# Substitutions in a nanobody designed against a RelE/ParE family toxin

The target was a type II toxin-antitoxin system RelE/ParE family toxin from *Candidatus* Bathyarchaeota archaeon.

Target sequence: MGKAKYSLAVTKRFKKSFEKLPKDVQERVYEKLILLLENPHLGIRLRGELSGLYRLRVGDYRVIYAIDKEKRLIVLLDVGHRRRIY

Starting nanobody, numbered sequentially: QVQLVESGGGLVQAGGSLRLSCAASGFKGDILTMAWYRQAPGKEREWVAAISSSRGSARYADSVKGRFTISRDNAKNTVYLQMNSLKPEDTAVYYCNVLENISLVLMPAYWGQGTQVTVSA

The predicted pose of the binder on its target:
Amino acid sequence: MGKAKYSLAVTKRFKKSFEKLPKDVQERVYEKLILLLENPHLGIRLRGELSGLYRLRVGDYRVIYAIDKEKRLIVLLDVGHRRRIY
Amino acid sequence: QVQLVESGGGLVQAGGSLRLSCAASGFKGDILTMAWYRQAPGKEREWVAAISSSRGSARYADSVKGRFTISRDNAKNTVYLQMNSLKPEDTAVYYCNVLENISLVLMPAYWGQGTQVTVSA
């Protein structure tokens, strides 16, 4: 029993993008995000301009996030369809 | 202090039923979702079912749809998982999870200690 090692932190950009998703996708995103709190590196580490960030796959959608180890936060930066999120 | 108390696990023959409970207390903020996850030996923890606090809408993994039902008693902050038509593949430790909303931007999560469900052939 206990608090997860990490907490979710939500940015304004993530919130705006998330609210545009279909409801069933919104729910599946949160269900998968809970797993990140136990394993923050479950997503793929990004390179290039987004170096240092991570991407989590949720079906046809992707969540962009950062890991703040000091504050124990998964910082949710953006979410969108795989073809539009860069 | 946040507490999640799970109960209802056990040994059952295939085709049988079990009802899991998870009582949650000690939260400072609102509870956003309550959910069940499971983990079989040597496998990753997987999502099973979830219920939102505001609308009571229920969602299920494909592997359990039609067999499992999640419900919530808001007055007791308790979530239930009714598991029917159990299969050996459902054997796992079942964990309650609660996602809390402390502020608009901070959402911690909590796990119970888990309850074992074993389904014999």
């Amino acid at each position: 029993m206990g608090k997860a090692k990490y907490s979710l932190a939500v940015t304004k950009r993530f919130k705006k993008s998330f609210e545009k998703l279909p409801k069933d996708v919104q729910e599946r995103v949160y269900e998968k995000l809970i797993l990140l709190l136990e394993n923050p590196h479950l997503g793929i580490r990004l390179r290039g301009e987004l170096s240092g960030l991570y991407r989590l796959r949720v079906g046809d959608y992707r969540v962009i996030y950062a890991i703040d180890k000091e504050k124990r936060l998964i910082v949710l930066l953006d979410v969108g369809h795989r073809r539009r999120i860069y | 202090q946040v507490q999640l108390v799970e109960s209802g696990g056990g040994l059952v023959q295939a085709g049988g039923s079990l009802r899991l409970s998870c009582a949650a207390s000690g939260f400072k903020g609102d509870i956003l979702t309550m959910a069940w996850y499971r983990q079989a030996p040597g496998k990753e923890r997987e999502w099973v079912a979830a219920i939102s606090s505001s609308r009571g809408s229920a969602r299920y993994a494909d592997s359990v749809k039609g067999r499992f039902t999640i419900s919530r008693d808001n007055a007791k902050n308790t979530v239930y998982l009714q598991m029917n038509s159990l299969k050996p593949e459902d054997t796992a430790v079942y964990y309650c999870n609660v996602l809390e909303n402390i502020s608009l931007v901070l959402m911690p999560a909590y796990w119970g200690q888990g309850t074992q469900v074993t389904v014999s052939a």

Every structure and binding outcome below was computed rather than measured.

## 1. Met107→Leu and Ala109→Ser

In the binder's CDR3, Met107 packed against target Leu8 and Tyr30, and residues 107 and 109 made backbone hydrogen bonds to target Leu8 and Ala4, respectively. Predicted affinity following these substitutions turned out lower. No reliable pose emerged, which the original contacts did not explain.

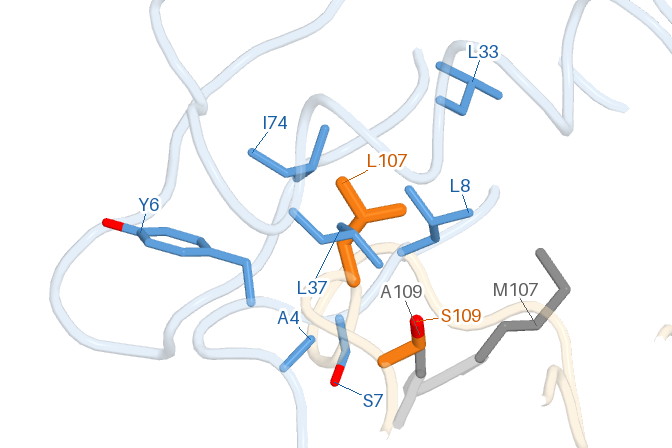
Met107→Leu and Ala109→Ser overlaid on the earlier pose, with old side chains gray, new ones orange and target residues, including Ala4 and Leu8, blue. In every panel, a dashed line is a polar contact in that particular model; some don't hold up in repeat predictions, and the text doesn't count them.

## 2. Leu106→Lys and Ala109→Ile

Leu106 grazed target Ser7, Leu8 and Leu73, while Ala109 bonded to target Ala4. Relative to the running best, predicted binding deteriorated sharply. The mutant could not be placed confidently; branched isoleucine may have crowded the backbone pairing.

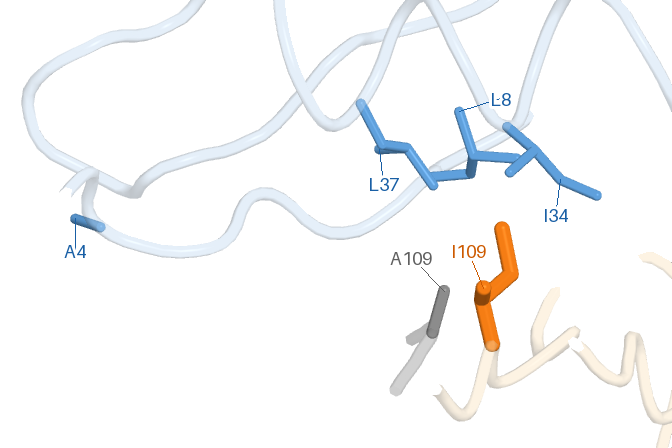
Ala109→Ile near target Ala4, Leu8, Ile34 and Leu37.

## 3. Arg59→Ser and Leu106→Trp

Arg59 in CDR2 formed salt bridges with target Glu27 and Glu31, whereas Leu106 made little contact. When both were replaced, modelled binding declined steeply. No dependable pose remained, perhaps because of lost charge pairing or tryptophan's bulk.

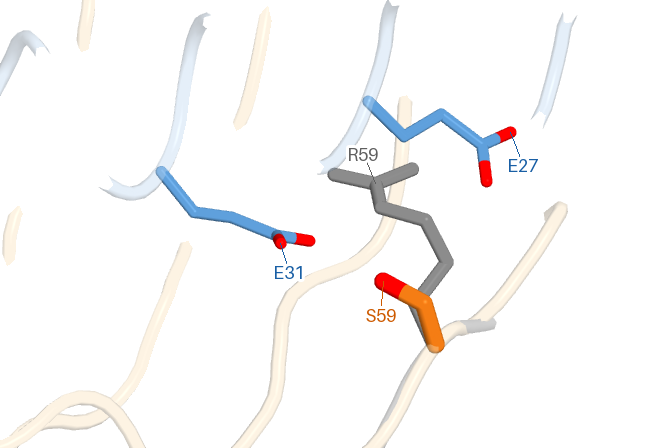
Arg59→Ser overlaid on the earlier pose beside target Glu27 and Glu31.

## 4. Ala50→Asn and Arg59→Tyr

Ala50 in CDR2 brushed target Glu31, one of Arg59's partners. Computed affinity was essentially unchanged, and the starting design was kept. Asn50 hydrogen-bonded to target Glu27, Tyr59 packed against target Asp24 and Glu27, and binder Thr33 and Met107 gained packing. Together these may have offset the lost salt bridges.

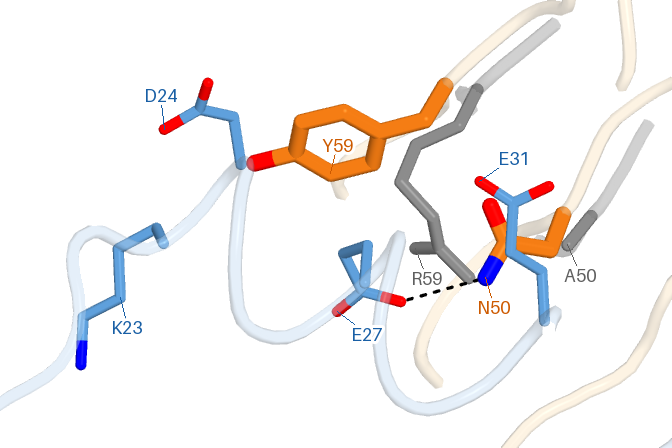
Ala50→Asn and Arg59→Tyr near target Asp24, Glu27 and Glu31.

## 5. Leu32→Ile and Ser52→Asn

Neither Leu32 in CDR1 nor Ser52 in CDR2 touched the target consistently. Predicted binding improved greatly, and this mutant became the running best. Ile32 packed against target Tyr30, while Asn52 only grazed target Glu27. Binder Arg55 gained a salt bridge to that glutamate, and Leu104 met target Lys15, suggesting that the pair helped seat several loops.

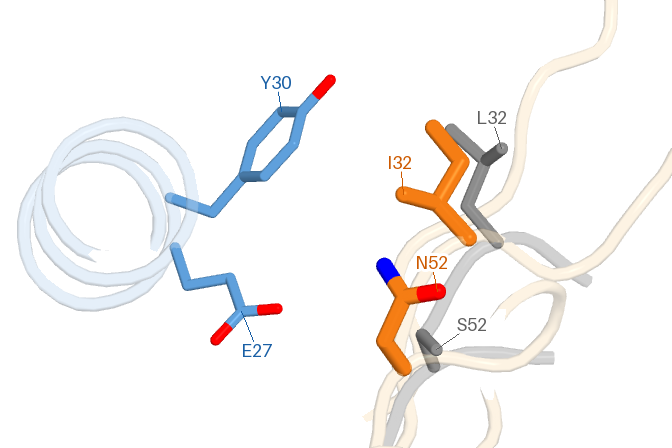
Leu32→Ile and Ser52→Asn beside target Glu27 and Tyr30.

## 6. Arg59→Lys, Asn97→His and Pro108→Tyr

Arg59 now bridged to target Glu31 and lay against Glu27 and the like-charged Arg28. In CDR3, Asn97 brushed target Ile34, and Pro108 target Lys3 and Ser7. When these substitutions were introduced, expected binding declined severely. No reliable pose formed; lysine preserved the charge, so its shorter reach or the larger rings at 97 and 108 may have mattered.

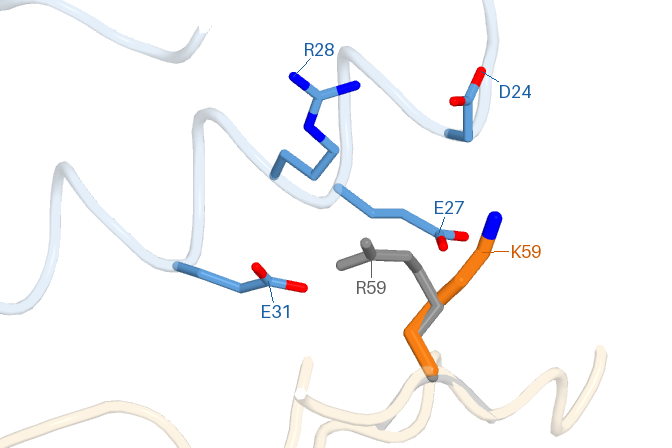
Arg59→Lys overlaid on the earlier pose near target Glu27, Arg28 and Glu31.

## 7. Val105→Ser, Ala109→Ser and Tyr110→Trp

Val105 lightly touched target Leu8, Ala9 and Leu73, Ala109 bonded to target Ala4, and Tyr110 rested on target Lys3. Predicted affinity turned out higher, and all three substitutions were carried forward. These contacts persisted, although Leu104 lost packing against target Val10. Tryptophan may have covered the lysine better, but its contribution was not isolated.

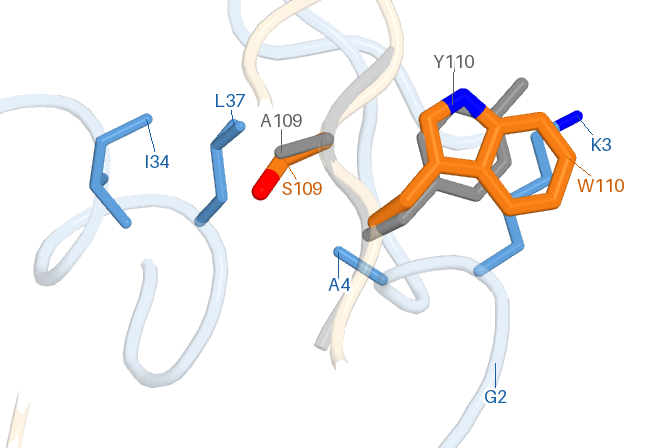
Ala109→Ser and Tyr110→Trp near target Gly2, Lys3 and Ala4.

## 8. Met107→Ile and Pro108→Val

Met107 packed against and bonded to target Leu8, while Pro108 skimmed target Lys3 and Ser7. Modelled binding improved, giving a new running best. Ile107 additionally reached target Val10, Val108 packed against target Lys3, and Asn97 against target Ile34. The backbone bond to Val10 passed to binder Ser105 from Leu104, which also lost packing on target Lys15. Two β-branched residues plausibly favored an extended CDR3 strand.

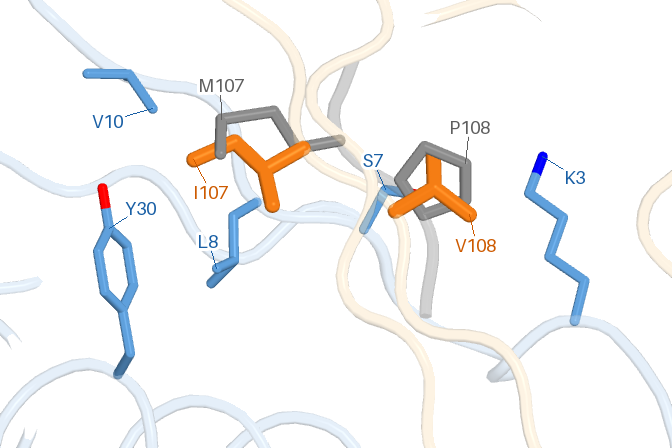
Met107→Ile and Pro108→Val beside target Lys3, Leu8 and Val10.

## 9. Ser109→Ala and Trp110→Tyr

Ser109 bonded to the backbone of target Ala4, and Trp110 covered target Gly2 and Lys3. When the original residues were restored, predicted binding declined. Their partners stayed the same, so the contacts did not explain the preference for the serine and tryptophan pair.

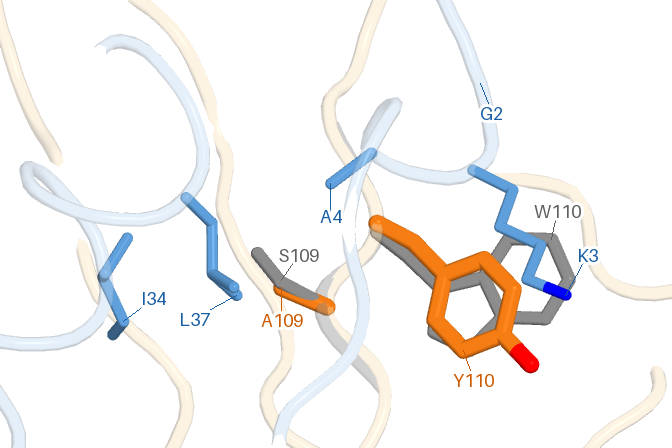
Ser109→Ala and Trp110→Tyr near target Gly2, Lys3 and Ala4.

## 10. Ser105→Ala and Trp110→Met

Ser105 paired with the backbone of target Val10, while Trp110 lay on the target's N-terminal segment. Computed affinity turned out much lower. Ala105 kept its bond, but Met110 merely grazed target Lys5. Binder Val108 lost its packing, and Ser109 and Trp111 their backbone bonds, suggesting that an aromatic ring at 110 helped hold this stretch together.

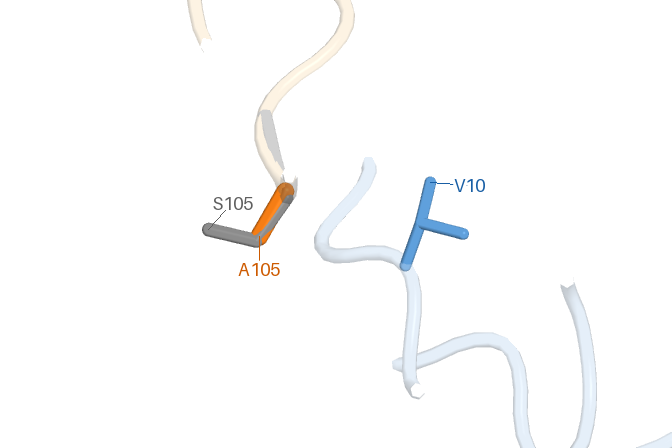
Ser105→Ala beside target Val10.

## 11. Ile32→Asn and Leu104→Phe

Ile32 packed against target Tyr30, and Leu104 brushed target Val10 and Lys15. Relative to the running best, predicted binding deteriorated. Asn32 scarcely reached the tyrosine, Phe104 remained peripheral, and Arg55 lost packing against target Lys23. Weaker hydrophobic contact at 32 was a plausible cause.

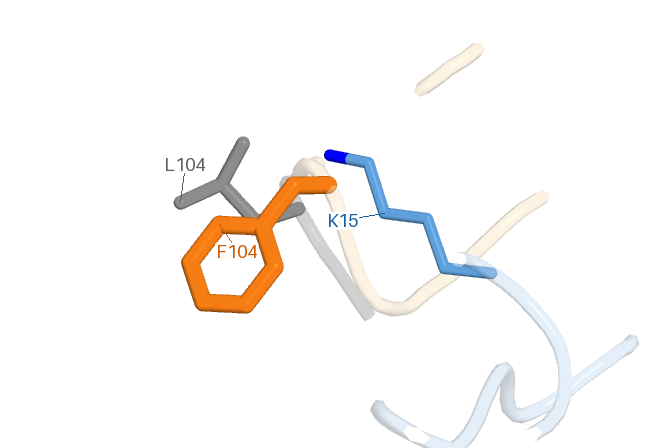
Leu104→Phe beside target Lys15.

## 12. Arg59→Asp, Ile107→Asn and Val108→Trp

Arg59 paired with target Glu31, Ile107 contacted target Leu8 and Val10, and Val108 met target Lys3. When the three were replaced, modelled binding declined sharply. No credible pose remained. Aspartate probably repelled the target's glutamates, and asparagine would suit the hydrophobic patch poorly.

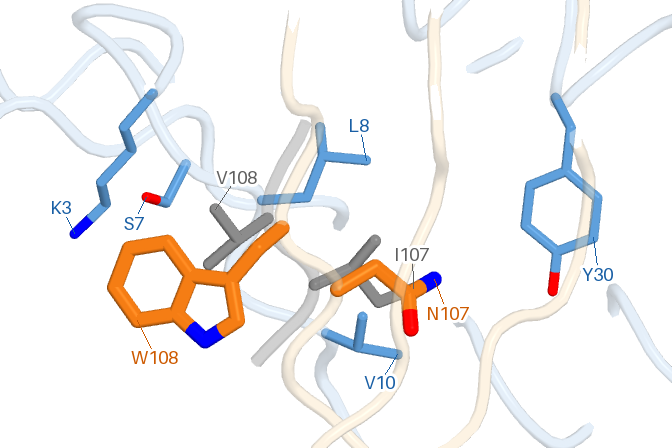
Ile107→Asn and Val108→Trp overlaid on the earlier pose near target Lys3, Leu8 and Val10.

## 13. Ser57→Thr, Ile107→Leu and Trp110→Tyr

Ser57 in CDR2 hydrogen-bonded to target Glu27, Ile107 lay on target Leu8 and Val10, and Trp110 on target Gly2 and Lys3. Predicted affinity turned out lower. Thr57 and Leu107 preserved their contacts, but Tyr110 no longer packed against the glycine, tentatively implicating the smaller ring.

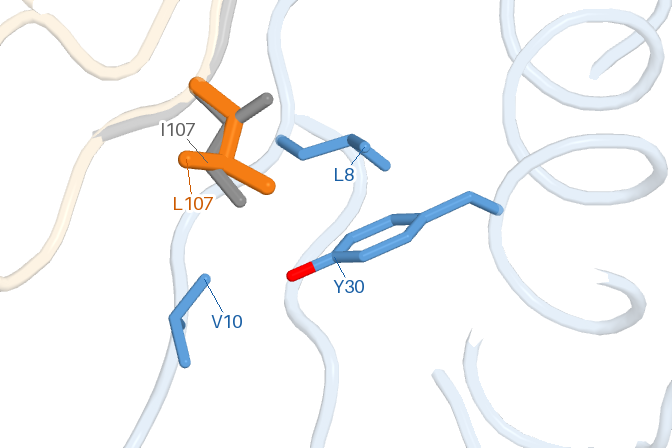
Ile107→Leu beside target Leu8, Val10 and Tyr30.

## 14. Leu99→Arg, Ser105→Ile and Leu106→Glu

Leu99 in CDR3 packed against target Tyr30 and Ile34, Ser105 bonded to target Val10, and Leu106 made only glancing contact. Expected binding deteriorated greatly. The mutant lacked a reliable pose, possibly because arginine brought charge onto a hydrophobic helix face.

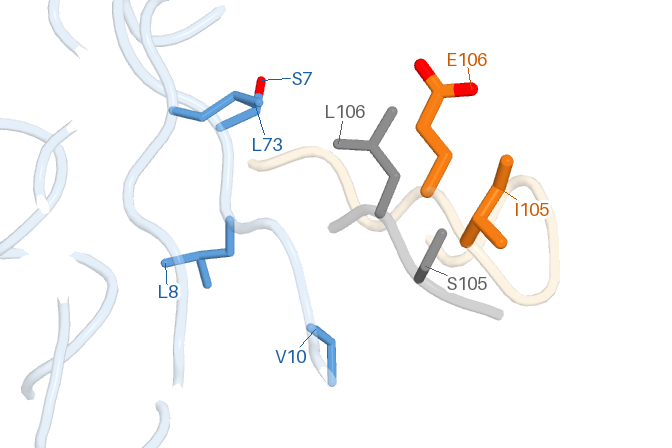
Ser105→Ile and Leu106→Glu overlaid on the earlier pose near target Ser7, Val10 and Leu73.

## 15. Arg55→Tyr and Leu99→Val

Arg55 in CDR2 bridged to target Glu27 and lay against Lys23, while Leu99 contacted target Tyr30 and Ile34. When both substitutions entered the running best, predicted binding declined steeply. The pose became uncertain; losing the salt bridge and shortening the hydrophobic side chain could each have contributed.

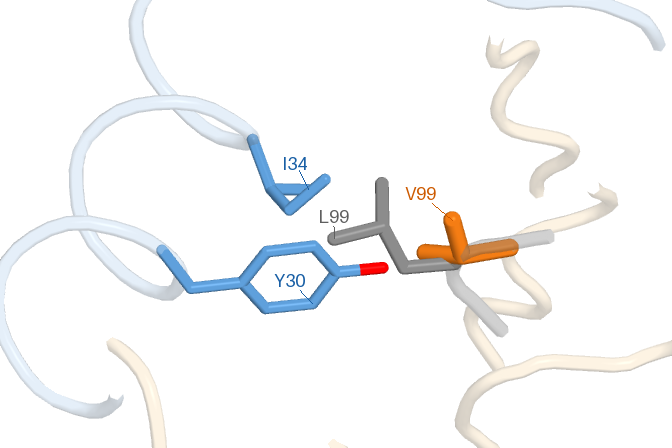
Leu99→Val beside target Tyr30 and Ile34.

## 16. Thr33→Ser and Ile107→Pro

Thr33 in CDR1 grazed target Ile34, and Ile107 paired with the backbone of target Leu8. Computed affinity turned out far lower. No dependable pose emerged. Proline lacks an amide hydrogen and probably disrupted the strand pairing.

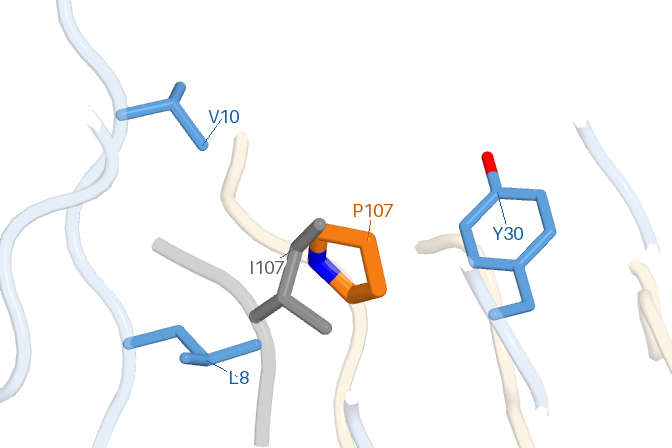
Ile107→Pro near target Leu8, Val10 and Tyr30.

## 17. Leu104→Glu and Ile107→Leu

Leu104 skimmed target Val10 and Lys15, while Ile107 packed against target Leu8 and Val10. Predicted binding persisted about unchanged, and the running best was retained. Glu104 formed no salt bridge with the lysine, and Leu107 reproduced isoleucine's contacts, suggesting that both were tolerated here.

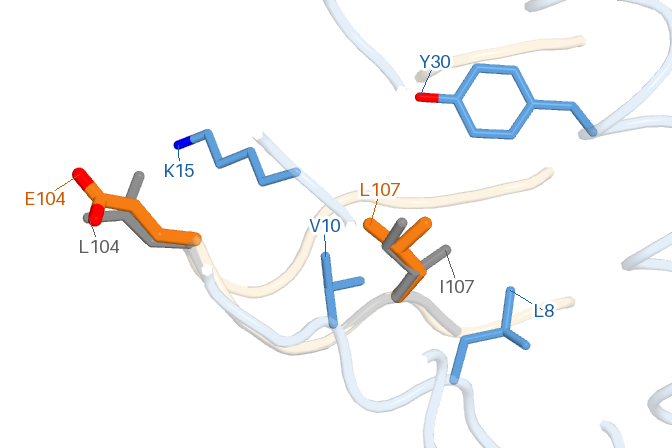
Leu104→Glu and Ile107→Leu near target Leu8, Val10 and Lys15.

## Final design and target preferences

Mutant 8 was best overall, with far better predicted binding than the start and a confidently modelled interface. It carried Leu32→Ile, Ser52→Asn, Val105→Ser, Met107→Ile, Pro108→Val, Ala109→Ser and Tyr110→Trp.

Final sequence: QVQLVESGGGLVQAGGSLRLSCAASGFKGDIITMAWYRQAPGKEREWVAAINSSRGSARYADSVKGRFTISRDNAKNTVYLQMNSLKPEDTAVYYCNVLENISLSLIVSWWGQGTQVTVSA

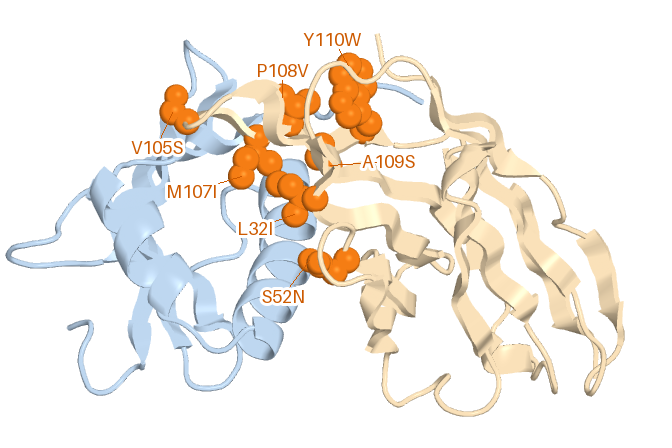
The final complex, with the target pale blue, the binder pale orange and side chains differing from the start as orange spheres.

Because substitutions always came in groups, preferences at single positions remained inferences. The predictions favored an extended binder strand whose backbone at 105, 107, 109 and 111 paired with target Val10, Leu8, Ala4 and Gly2. This strand fared best with serines at 105 and 109, isoleucine at 107 (leucine appeared acceptable in the final background), valine at 108 and tryptophan at 110.

Along the target helix, they favored hydrophobic binder residues Ile32 and Leu99 against the Tyr30 and Ile34 patch, and cationic or hydrogen-bonding side chains at 55, 57 and 59 facing target Glu27 and Glu31. Framework Tyr37, Trp47 and Trp111 also packed against this helix but were never varied. The predictions disfavored mutants with proline or asparagine at 107, isoleucine at 109, a nonaromatic residue at 110, asparagine at 32, a charged or shorter residue at 99, or an acid at 59.